# Side-chain substitutions in a minibinder against a Sporolactobacillaceae ABC transporter

The binder covers a surface of helices, loops and a little strand on an ABC transporter from Sporolactobacillaceae, where hydrophobic patches lie among acidic and basic side chains. It is a 63-residue minibinder, and it meets this surface with two helices.

Target sequence, which may be one domain of the transporter: MLRQIQISDLQVSFNGEEILKDLSFGVSAGEMFAIIGPNGAGKSTLLKSILGLIRPQHGKITMNSEGKKVVVGYVPQSRVIDEETPISARDFVSLGQISGFFPWPSMRERKILKEIMIFTDTDRFANKPVGKLSGGERQRVFLAQALVRHPDLLLLDESTANLDPNAQAQMMDLVKKAVKEWGVTVIFICHDLQLVRKYADHILLMSRGYYKTGNEQTILDDHDLLKAVYQTVTSGNEESRTGGSVSAGLSLSASQR

Starting binder: GREEQIKYYTDRIAMYLKLLAHLEKKMEENKGDKKKVEQYNDVYEILDWLLRDTKEDFYKFLN

Predicted complex (target, then binder):
Amino acid sequence: MLRQIQISDLQVSFNGEEILKDLSFGVSAGEMFAIIGPNGAGKSTLLKSILGLIRPQHGKITMNSEGKKVVVGYVPQSRVIDEETPISARDFVSLGQISGFFPWPSMRERKILKEIMIFTDTDRFANKPVGKLSGGERQRVFLAQALVRHPDLLLLDESTANLDPNAQAQMMDLVKKAVKEWGVTVIFICHDLQLVRKYADHILLMSRGYYKTGNEQTILDDHDLLKAVYQTVTSGNEESRTGGSVSAGLSLSASQR
Amino acid sequence: GREEQIKYYTDRIAMYLKLLAHLEKKMEENKGDKKKVEQYNDVYEILDWLLRDTKEDFYKFLN
Repeated sequence: MLRQIQISDLQVSFNGEEILKDLSFGVSAGEMFAIIGPNGAGKSTLLKSILGLIRPQHGKITMNSEGKKVVVGYVPQSRVIDEETPISARDFVSLGQISGFFPWPSMRERKILKEIMIFTDTDRFANKPVGKLSGGERQRVFLAQALVRHPDLLLLDESTANLDPNAQAQMMDLVKKAVKEWGVTVIFICHDLQLVRKYADHILLMSRGYYKTGNEQTILDDHDLLKAVYQTVTSGNEESRTGGSVSAGLSLSASQR
Repeated sequence: GREEQIKYYTDRIAMYLKLLAHLEKKMEENKGDKKKVEQYNDVYEILDWLLRDTKEDFYKFLN
């Protein structure tokens, strides 16, 4: 069972440009943890590092699960998928399923698939090609695909960004329900601070060269902090120099490249 | 049985490979449009990640 995720002194660079530097924080099991900040702060890079798609140059990501494998689900930012993509919504969701003792689609696996698609309201268009889905339908399919794995950790990368406010809230309500019913730990990137206020237990505020962890009171209610962090992006060459909240972390893992 | 488990994994791997090949073709067709290539690559990375996970499970099953 997942107990905690610890990021320790994480460093990620691309083409000599440092995207993440000395980033340390922890996420407790069963919480909804928000990552906020201006574009270019490295938020998606952090999520992809947690997923294992990007190997950090320094630091490490530790998932304390008492030696058990952590099942991760990932919901990407909404992307256009071309109409020729050769898969139905149902088949796409089924790709997320983890084979148990019965690896062929058994009655149990078909039942789980159906239950998840009903839970996410994707059963209504199960036979529709993914390339013909609306943005909202597509994001529900990505969520269903991530949830059908019965994940310990769910990563949401701006998954509501192109949805109207009601659809955003409905999707986040489904995520919160998964936390309550299945004990899923959630890390989500979100630009809508009203959604963050409503759903996040803790918050990481990111900018280039700066980060701070906290909650609604220490992050969202600190209007001077938010103004400083978001205004540095529009200034171009100036960034906030306020100190970040940094966990005492182990520097390490140089296994890159 | 064992034969059914093998078919399950090979069918899933084949579906992933089909989707990845489709995306590779789309990225090549659009190689002059950096934004469109990035969008296809984002989906490619997710599917490739899922494929790696599936292959790892299959190899563990095979011993």

All structures are computed, and each effect comes from comparing predicted interfaces, not from measurement. Every mutant is made from and judged against the template, meaning the best design so far, which at first is the starting binder.

## p.Tyr16Trp/p.His22Arg

Together, these helix 1 substitutions are expected to leave affinity about the same. Trp16 still rests against target Leu95 but lacks the tyrosine's hydrogen bond to its backbone. Arg22 replaces the histidine's hydrogen bond to target Asp82 with a salt bridge and also bonds to Thr85. The binder shifts, and its Lys26 loses a salt bridge to target Glu84. Gains and losses may cancel, and the template is unchanged.

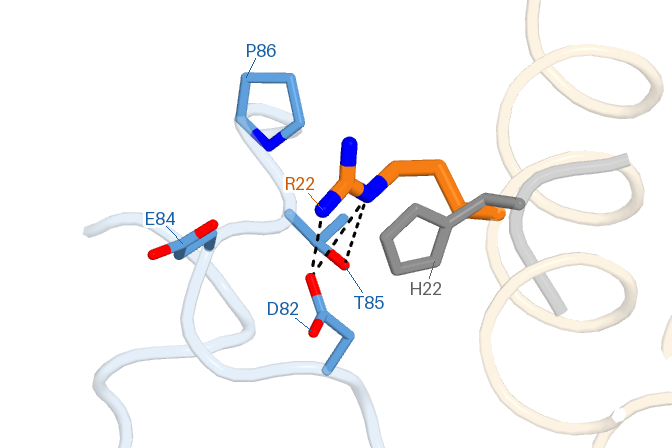
The p.His22Arg site, with the old side chain in gray, the new one in orange, and target Asp82, Glu84, Thr85 and Pro86 in blue. Dashes in these pictures mark polar contacts in a single prediction; the text goes by what most predictions agree on, which may be fewer bonds.

## p.Lys18Ile/p.His22Ser

The modelled interface deteriorates with this pair. In the template, binder Lys18 lies against target Pro86, while binder His22 hydrogen-bonds to Asp82 and fits along the target loop from Glu84 to Pro86. Serine is probably too short to do the same, but the mutant cannot be placed reliably on the target, and either substitution could be responsible.

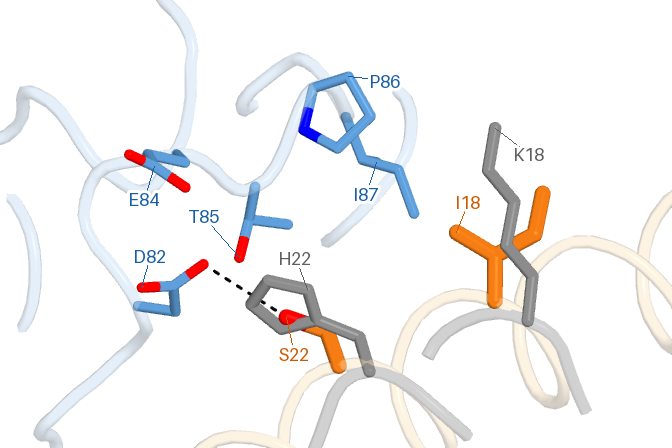
Substitutions p.Lys18Ile/p.His22Ser beside target Asp82, Glu84, Thr85, Pro86 and Ile87.

## p.Lys26Glu

Reversing this charge on helix 1 is expected to reduce affinity. Binder Lys26 touches target Asp82 and forms a salt bridge with Glu84. There is no dependable structure for the mutant, but a glutamate would presumably be repelled by both acidic residues.

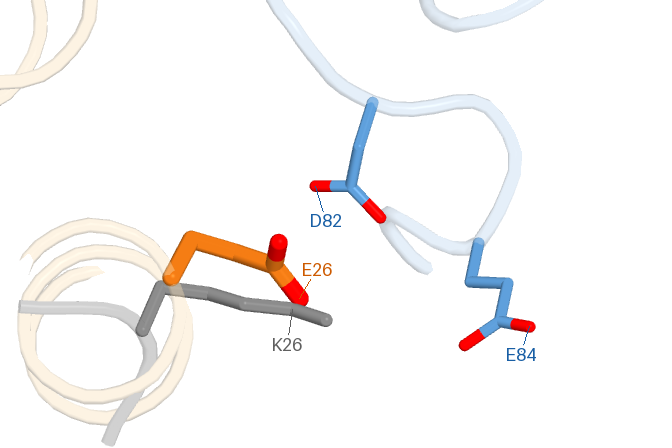
The p.Lys26Glu site with target Asp82 and Glu84.

## p.Arg12Trp

Tryptophan at binder position 12 is expected to hurt. The template's arginine reaches from helix 1 to hydrogen-bond with the backbone of target Ser94 and Leu95. A rigid, bulky ring seems a poor replacement for this flexible donor, although the mutant's own contacts are uncertain.

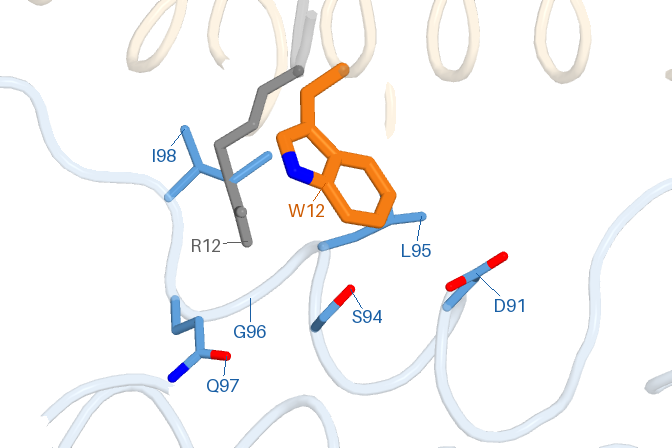
Substitution p.Arg12Trp near target Asp91 and the stretch from Ser94 to Ile98.

## p.Arg12Trp/p.Lys26Ile

When the same tryptophan comes with isoleucine at position 26, the modelled interface deteriorates sharply. The binder gives up both the arginine that bonds to the target backbone and the lysine that pairs with target Glu84, and no trustworthy binding mode emerges. The drop exceeds that of p.Arg12Trp alone, suggesting that losing Lys26 carries its own cost.

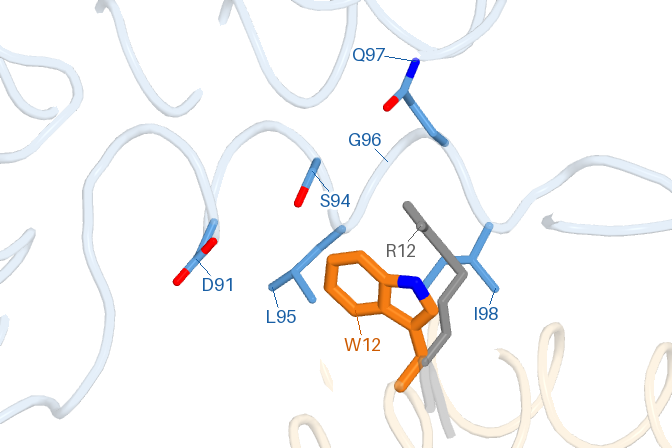
The p.Arg12Trp site of the double mutant, with target Asp91 and Ser94 through Ile98.

## p.Arg12Lys

Lysine at position 12 is expected to enhance affinity. Like arginine, it lies against target Leu95 and bonds to its backbone, but the backbone bond to Ser94 gives way to one with Gln97. Lysine keeps the charge and flexibility that tryptophan lacks, and its compact tip may fit better among the carbonyls where this target helix ends. This mutant becomes the template.

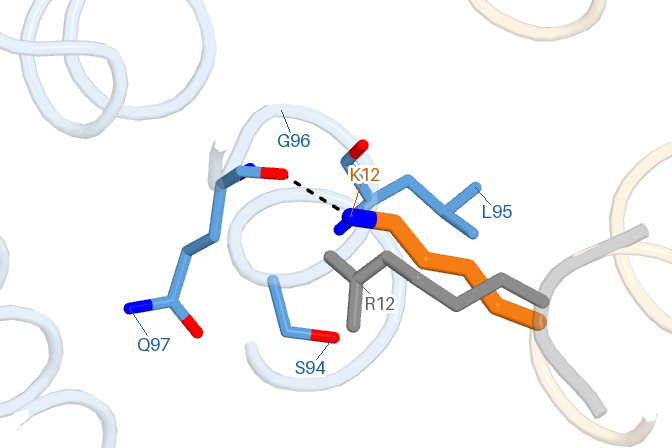
Substitution p.Arg12Lys beside target Ser94, Leu95, Gly96 and Gln97.

## p.Leu19Tyr/p.Lys26Asp

This helix 1 pair is expected to reduce affinity greatly. In the template, binder Leu19 sits against target Pro86 and Ile87, and binder Lys26 now forms salt bridges with target Asp82 and Glu84. Tyrosine may crowd the hydrophobic contact, while aspartate would bring negative charge to an acidic loop. The mutant's placement is unresolved, and the two effects cannot be separated.

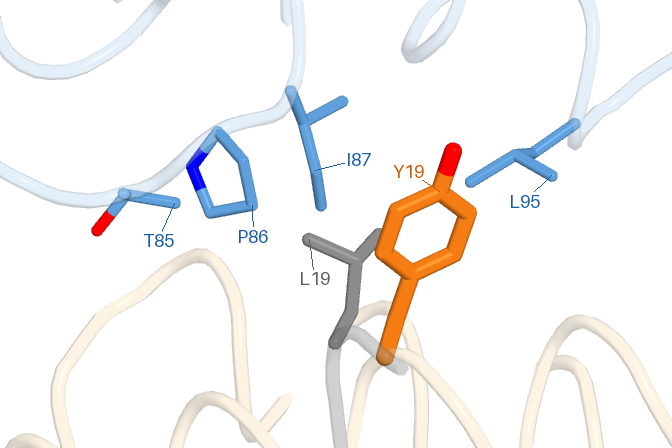
The p.Leu19Tyr site with target Thr85, Pro86, Ile87 and Leu95.

## p.His22Tyr

On its own, tyrosine at position 22 is expected to hurt badly. Binder His22 nestles against target Asp82, Glu84, Thr85 and Pro86, with a hydrogen bond to Asp82. The longer tyrosine may be unable to make that bond while fitting the loop, though the prediction is too uncertain to show where it goes.

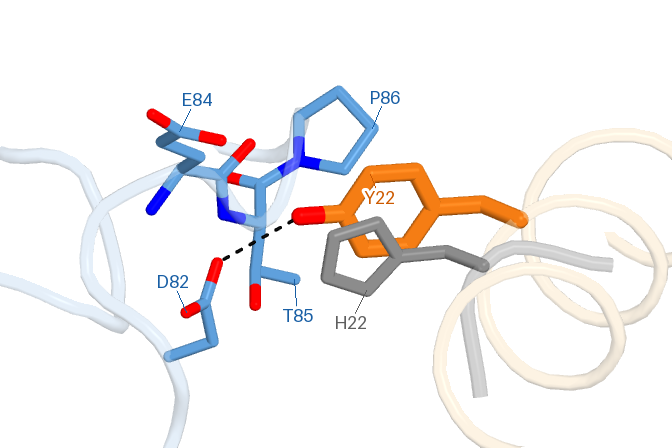
Substitution p.His22Tyr next to target Asp82, Glu84, Thr85 and Pro86.

## p.Trp49Gln

The modelled interface deteriorates severely with glutamine at this helix 2 position. Binder Trp49 covers a hydrophobic patch formed by target Leu51, Leu53 and Val72. The mutant has no reliable docked arrangement, plausibly because a smaller, polar side chain cannot bury that patch as the broad indole ring does.

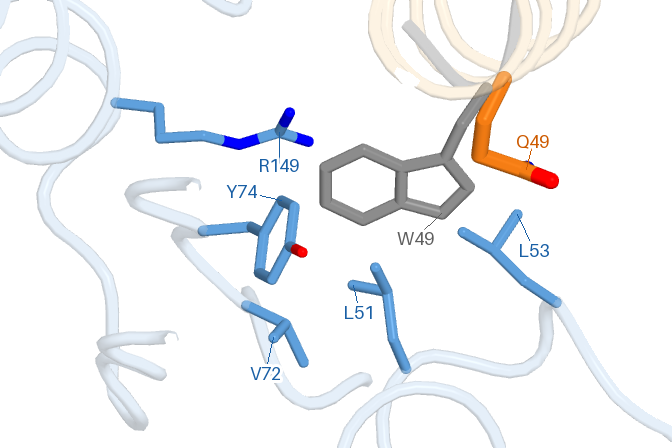
The p.Trp49Gln site among target Leu51, Leu53, Val72, Tyr74 and Arg149.

## p.Asp42His/p.Leu47Arg

A large reduction in affinity is expected from these helix 2 substitutions. Binder Asp42 forms salt bridges with target Lys48 and Arg79, and binder Leu47 touches target Phe92. Histidine removes the negative charge, and arginine puts a positive one at a hydrophobic contact. Either could explain the result, and the new contacts cannot be read with confidence.

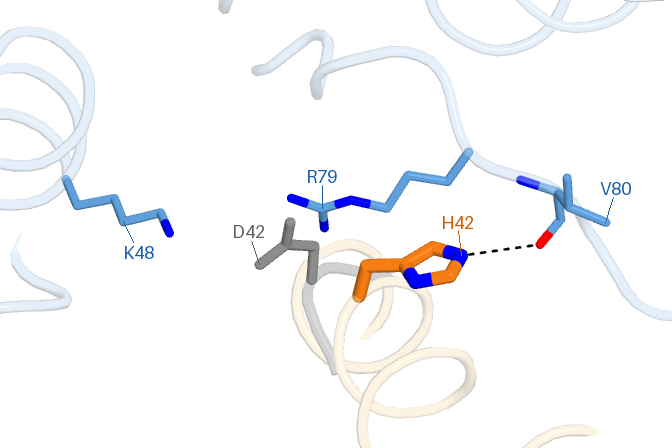
Substitution p.Asp42His near target Lys48, Arg79 and Val80.

## p.Lys26Ile

Taken alone, isoleucine at position 26 is expected to hurt. It still touches target Asp82, but the lysine's salt bridges to Asp82 and Glu84 are gone. Since neutral and acidic replacements both fare worse, the positive charge itself appears to matter here.

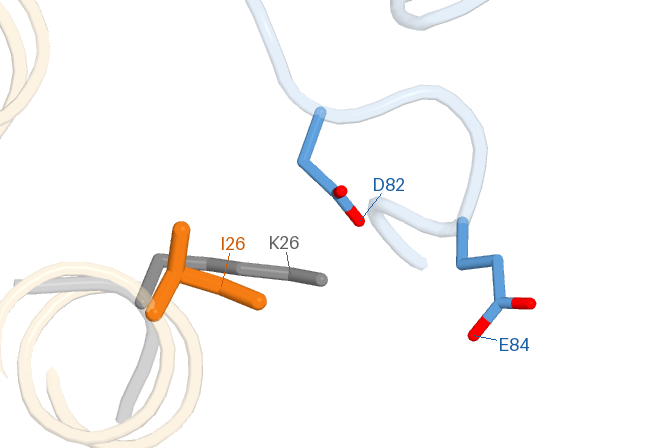
The p.Lys26Ile site facing target Asp82 and Glu84.

## p.Tyr16Phe/p.Val43Ile

The modelled interface improves greatly with this pair. Binder Phe16 stays against target Leu95 without the tyrosine's backbone hydrogen bond. On helix 2, Ile43 keeps the valine's contact with target Arg79 and also reaches Ile81. Elsewhere, binder Tyr9 gains a hydrogen bond to target Ser99, binder Met15 meets target Asp91, and binder Leu50 trades target Arg149 for Gln145.

Better hydrophobic packing is a plausible cause, but neither substitution is tested alone. Both are carried forward in the new template.

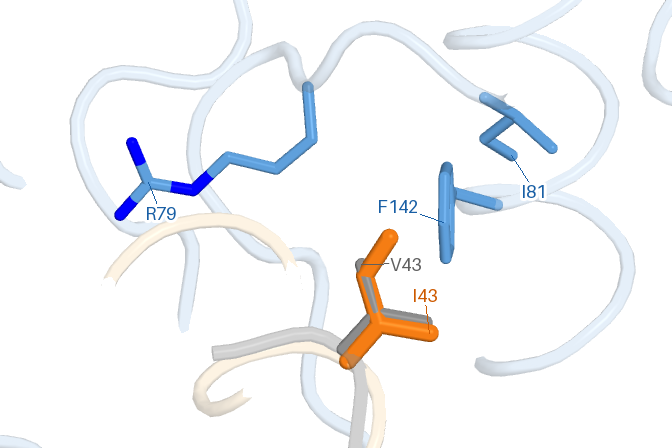
Substitution p.Val43Ile with target Arg79, Ile81 and Phe142.

## p.His22Lys/p.Asp53Glu

These substitutions, one on each helix, are expected to reduce affinity substantially. In the template, binder His22 bonds to target Asp82, and binder Asp53 forms a salt bridge with target Arg149. Both new side chains carry charges suited to those partners, so shape or reach may be the problem. Without a credible model of the complex, the cause remains open.

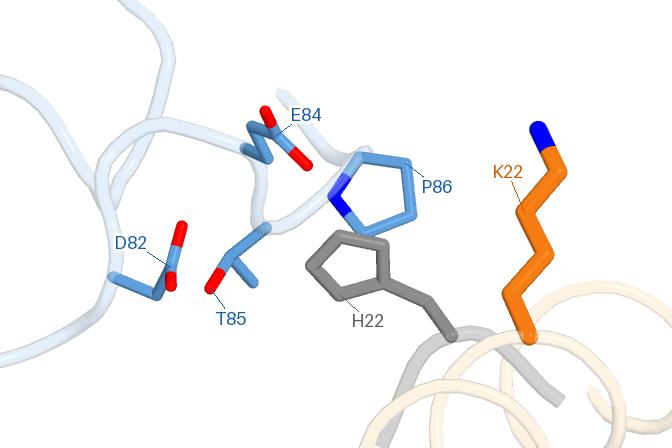
The p.His22Lys site beside target Asp82, Glu84, Thr85 and Pro86.

## p.Ile46Leu

Leucine at position 46 of helix 2 is expected to help. The template's isoleucine contacts only target Tyr74, whereas leucine also reaches Pro76, Phe142 and Gln145. Moving the branch farther from the backbone seems to let a side chain of equal size fill this pocket better. Nearby, binder Gln39 moves from target Arg79 to Ser78 and Val80, and binder Asp42 loses its salt bridge to Arg79. The mutant takes over as the template.

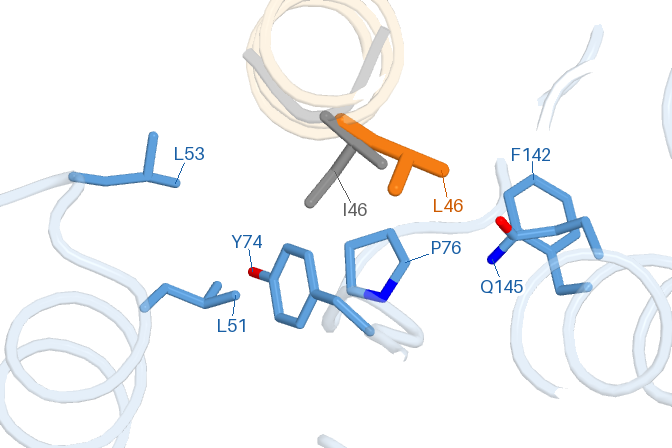
Substitution p.Ile46Leu among target Leu51, Leu53, Tyr74, Pro76, Phe142 and Gln145.

## p.Tyr8Ser

Serine at position 8 makes little difference to the modelled interface. Binder Tyr8, early in helix 1, touches and hydrogen-bonds to target Glu109, while serine finds no lasting partner. Binder Tyr9 and Asp57 also lose hydrogen bonds to target Ser99, and binder Asp53 gains a salt bridge with target Lys69. The lost contacts may be minor or offset by the gain. The template keeps Tyr8.

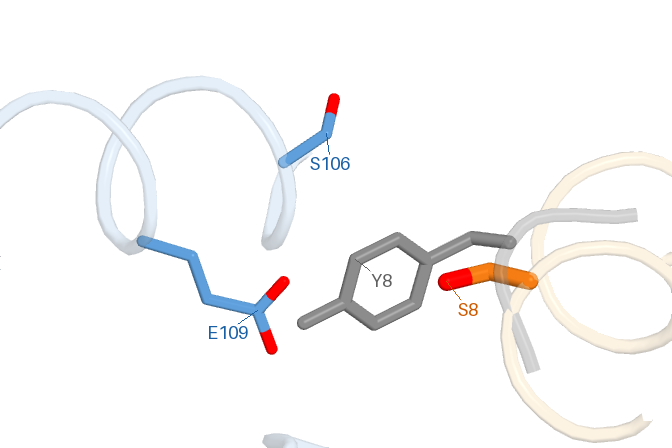
The p.Tyr8Ser site with target Ser106 and Glu109.

## p.Asp42Asn

Predicted affinity holds about level with asparagine at position 42. The binder's aspartate forms a salt bridge with target Lys48 and bonds to the backbone of Ser78, whereas asparagine makes just a hydrogen bond to Lys48. Binder Lys12 also picks up a backbone bond to target Ser94. A neutral polar group appears sufficient here, but the substitution is not carried forward.

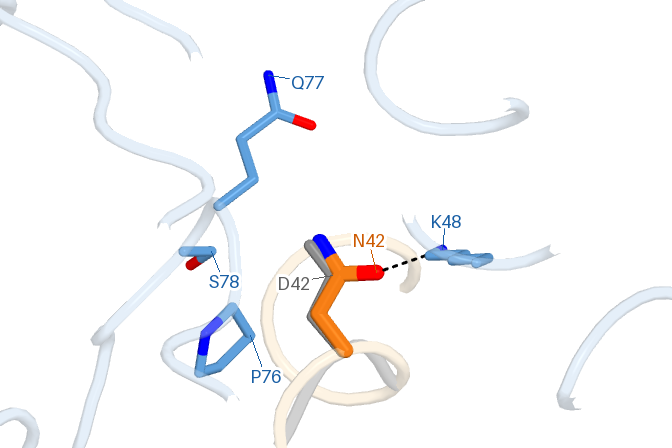
Substitution p.Asp42Asn near target Lys48, Pro76, Gln77 and Ser78.

## p.Lys18Arg/p.Leu50Phe

This combination is expected to hurt considerably. Binder Arg18 touches target Pro86 as the lysine does. Binder Phe50 keeps the leucine's contact with target Gly96 and adds Gln145 and Arg149, but binder Leu46 loses Gln145, and binder Asp42 loses its bond to target Ser78. The ring may disturb neighbouring packing, although neither substitution is isolated and the contacts do not clearly explain so large a drop.

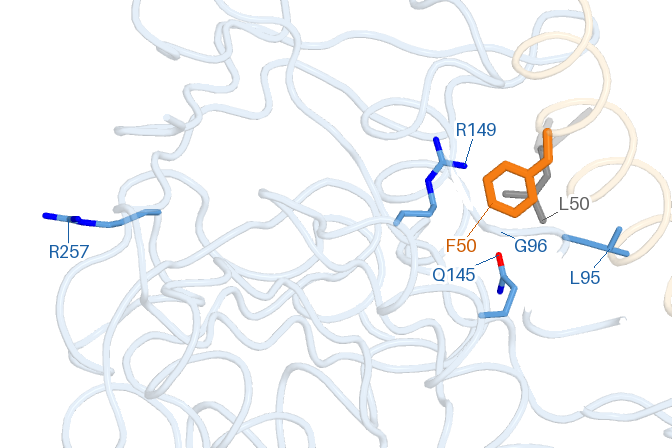
The p.Leu50Phe site with target residues including Leu95, Gly96, Gln145 and Arg149.

## p.Tyr8Met

Methionine at position 8 is expected neither to help nor to hurt appreciably. It gives up the tyrosine's hydrogen bond to target Glu109 and only grazes Ser106. Binder Tyr9 loses its bond to target Ser99, and binder Met15 its contact with target Asp91. As with serine, the result suggests that position 8 contributes little, and the template stays as it is.

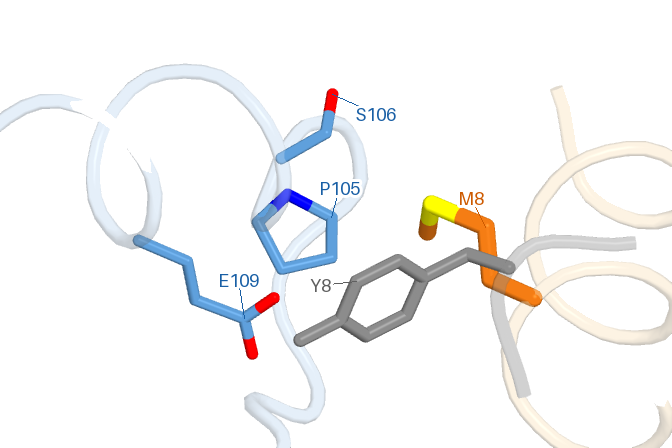
Substitution p.Tyr8Met beside target Pro105, Ser106 and Glu109.

## p.Arg12Lys/p.Tyr16Phe/p.Val43Ile/p.Ile46Leu

The best design overall carries these four substitutions. Its interface is predicted with confidence and ranks far above that of the starting binder.

Final binder: GREEQIKYYTDKIAMFLKLLAHLEKKMEENKGDKKKVEQYNDIYELLDWLLRDTKEDFYKFLN

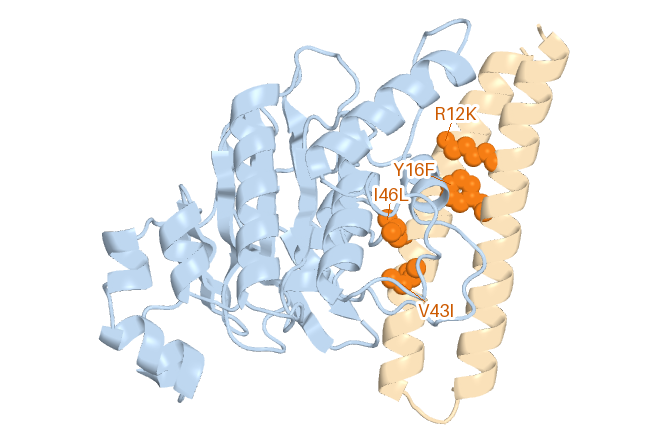
The whole final complex, with the target in pale blue, the binder in pale orange and the side chains that differ from the start as orange spheres.

## What this target wants from a binder

On helix 1, the predictions favor lysine at position 12, where it bonds to the target backbone around Gln97, over arginine and especially tryptophan. Facing the target's acidic Asp82 and Glu84, they favor histidine at 22 and a positive charge at 26. Arginine at 22 is tolerated, at least alongside binder Trp16. Between these polar anchors, binder Met15, Phe16 and Leu19 present a hydrophobic face to target Pro86, Ile87 and Leu95.

On helix 2, they favor well-fitted hydrophobic side chains: leucine at 46 for the target pocket around Tyr74 and Phe142, tryptophan at 49 over target Leu51, Leu53 and Val72, and isoleucine at 43 in combination with binder Phe16. Acidic binder residues alongside pair with target Lys48, Lys69 and Arg149, although position 42 accepts asparagine. Binder position 8, on helix 1, is also permissive.

The predictions argue against glutamate or isoleucine at 26, tryptophan at 12, tyrosine at 22 and glutamine at 49. Tyrosine at 19, arginine at 47, phenylalanine at 50 and glutamate at 53 are also suspect, though each is seen only in a double mutant. Overall, the modelled interface responds best to modest changes of shape that preserve each position's charge or hydrophobic character.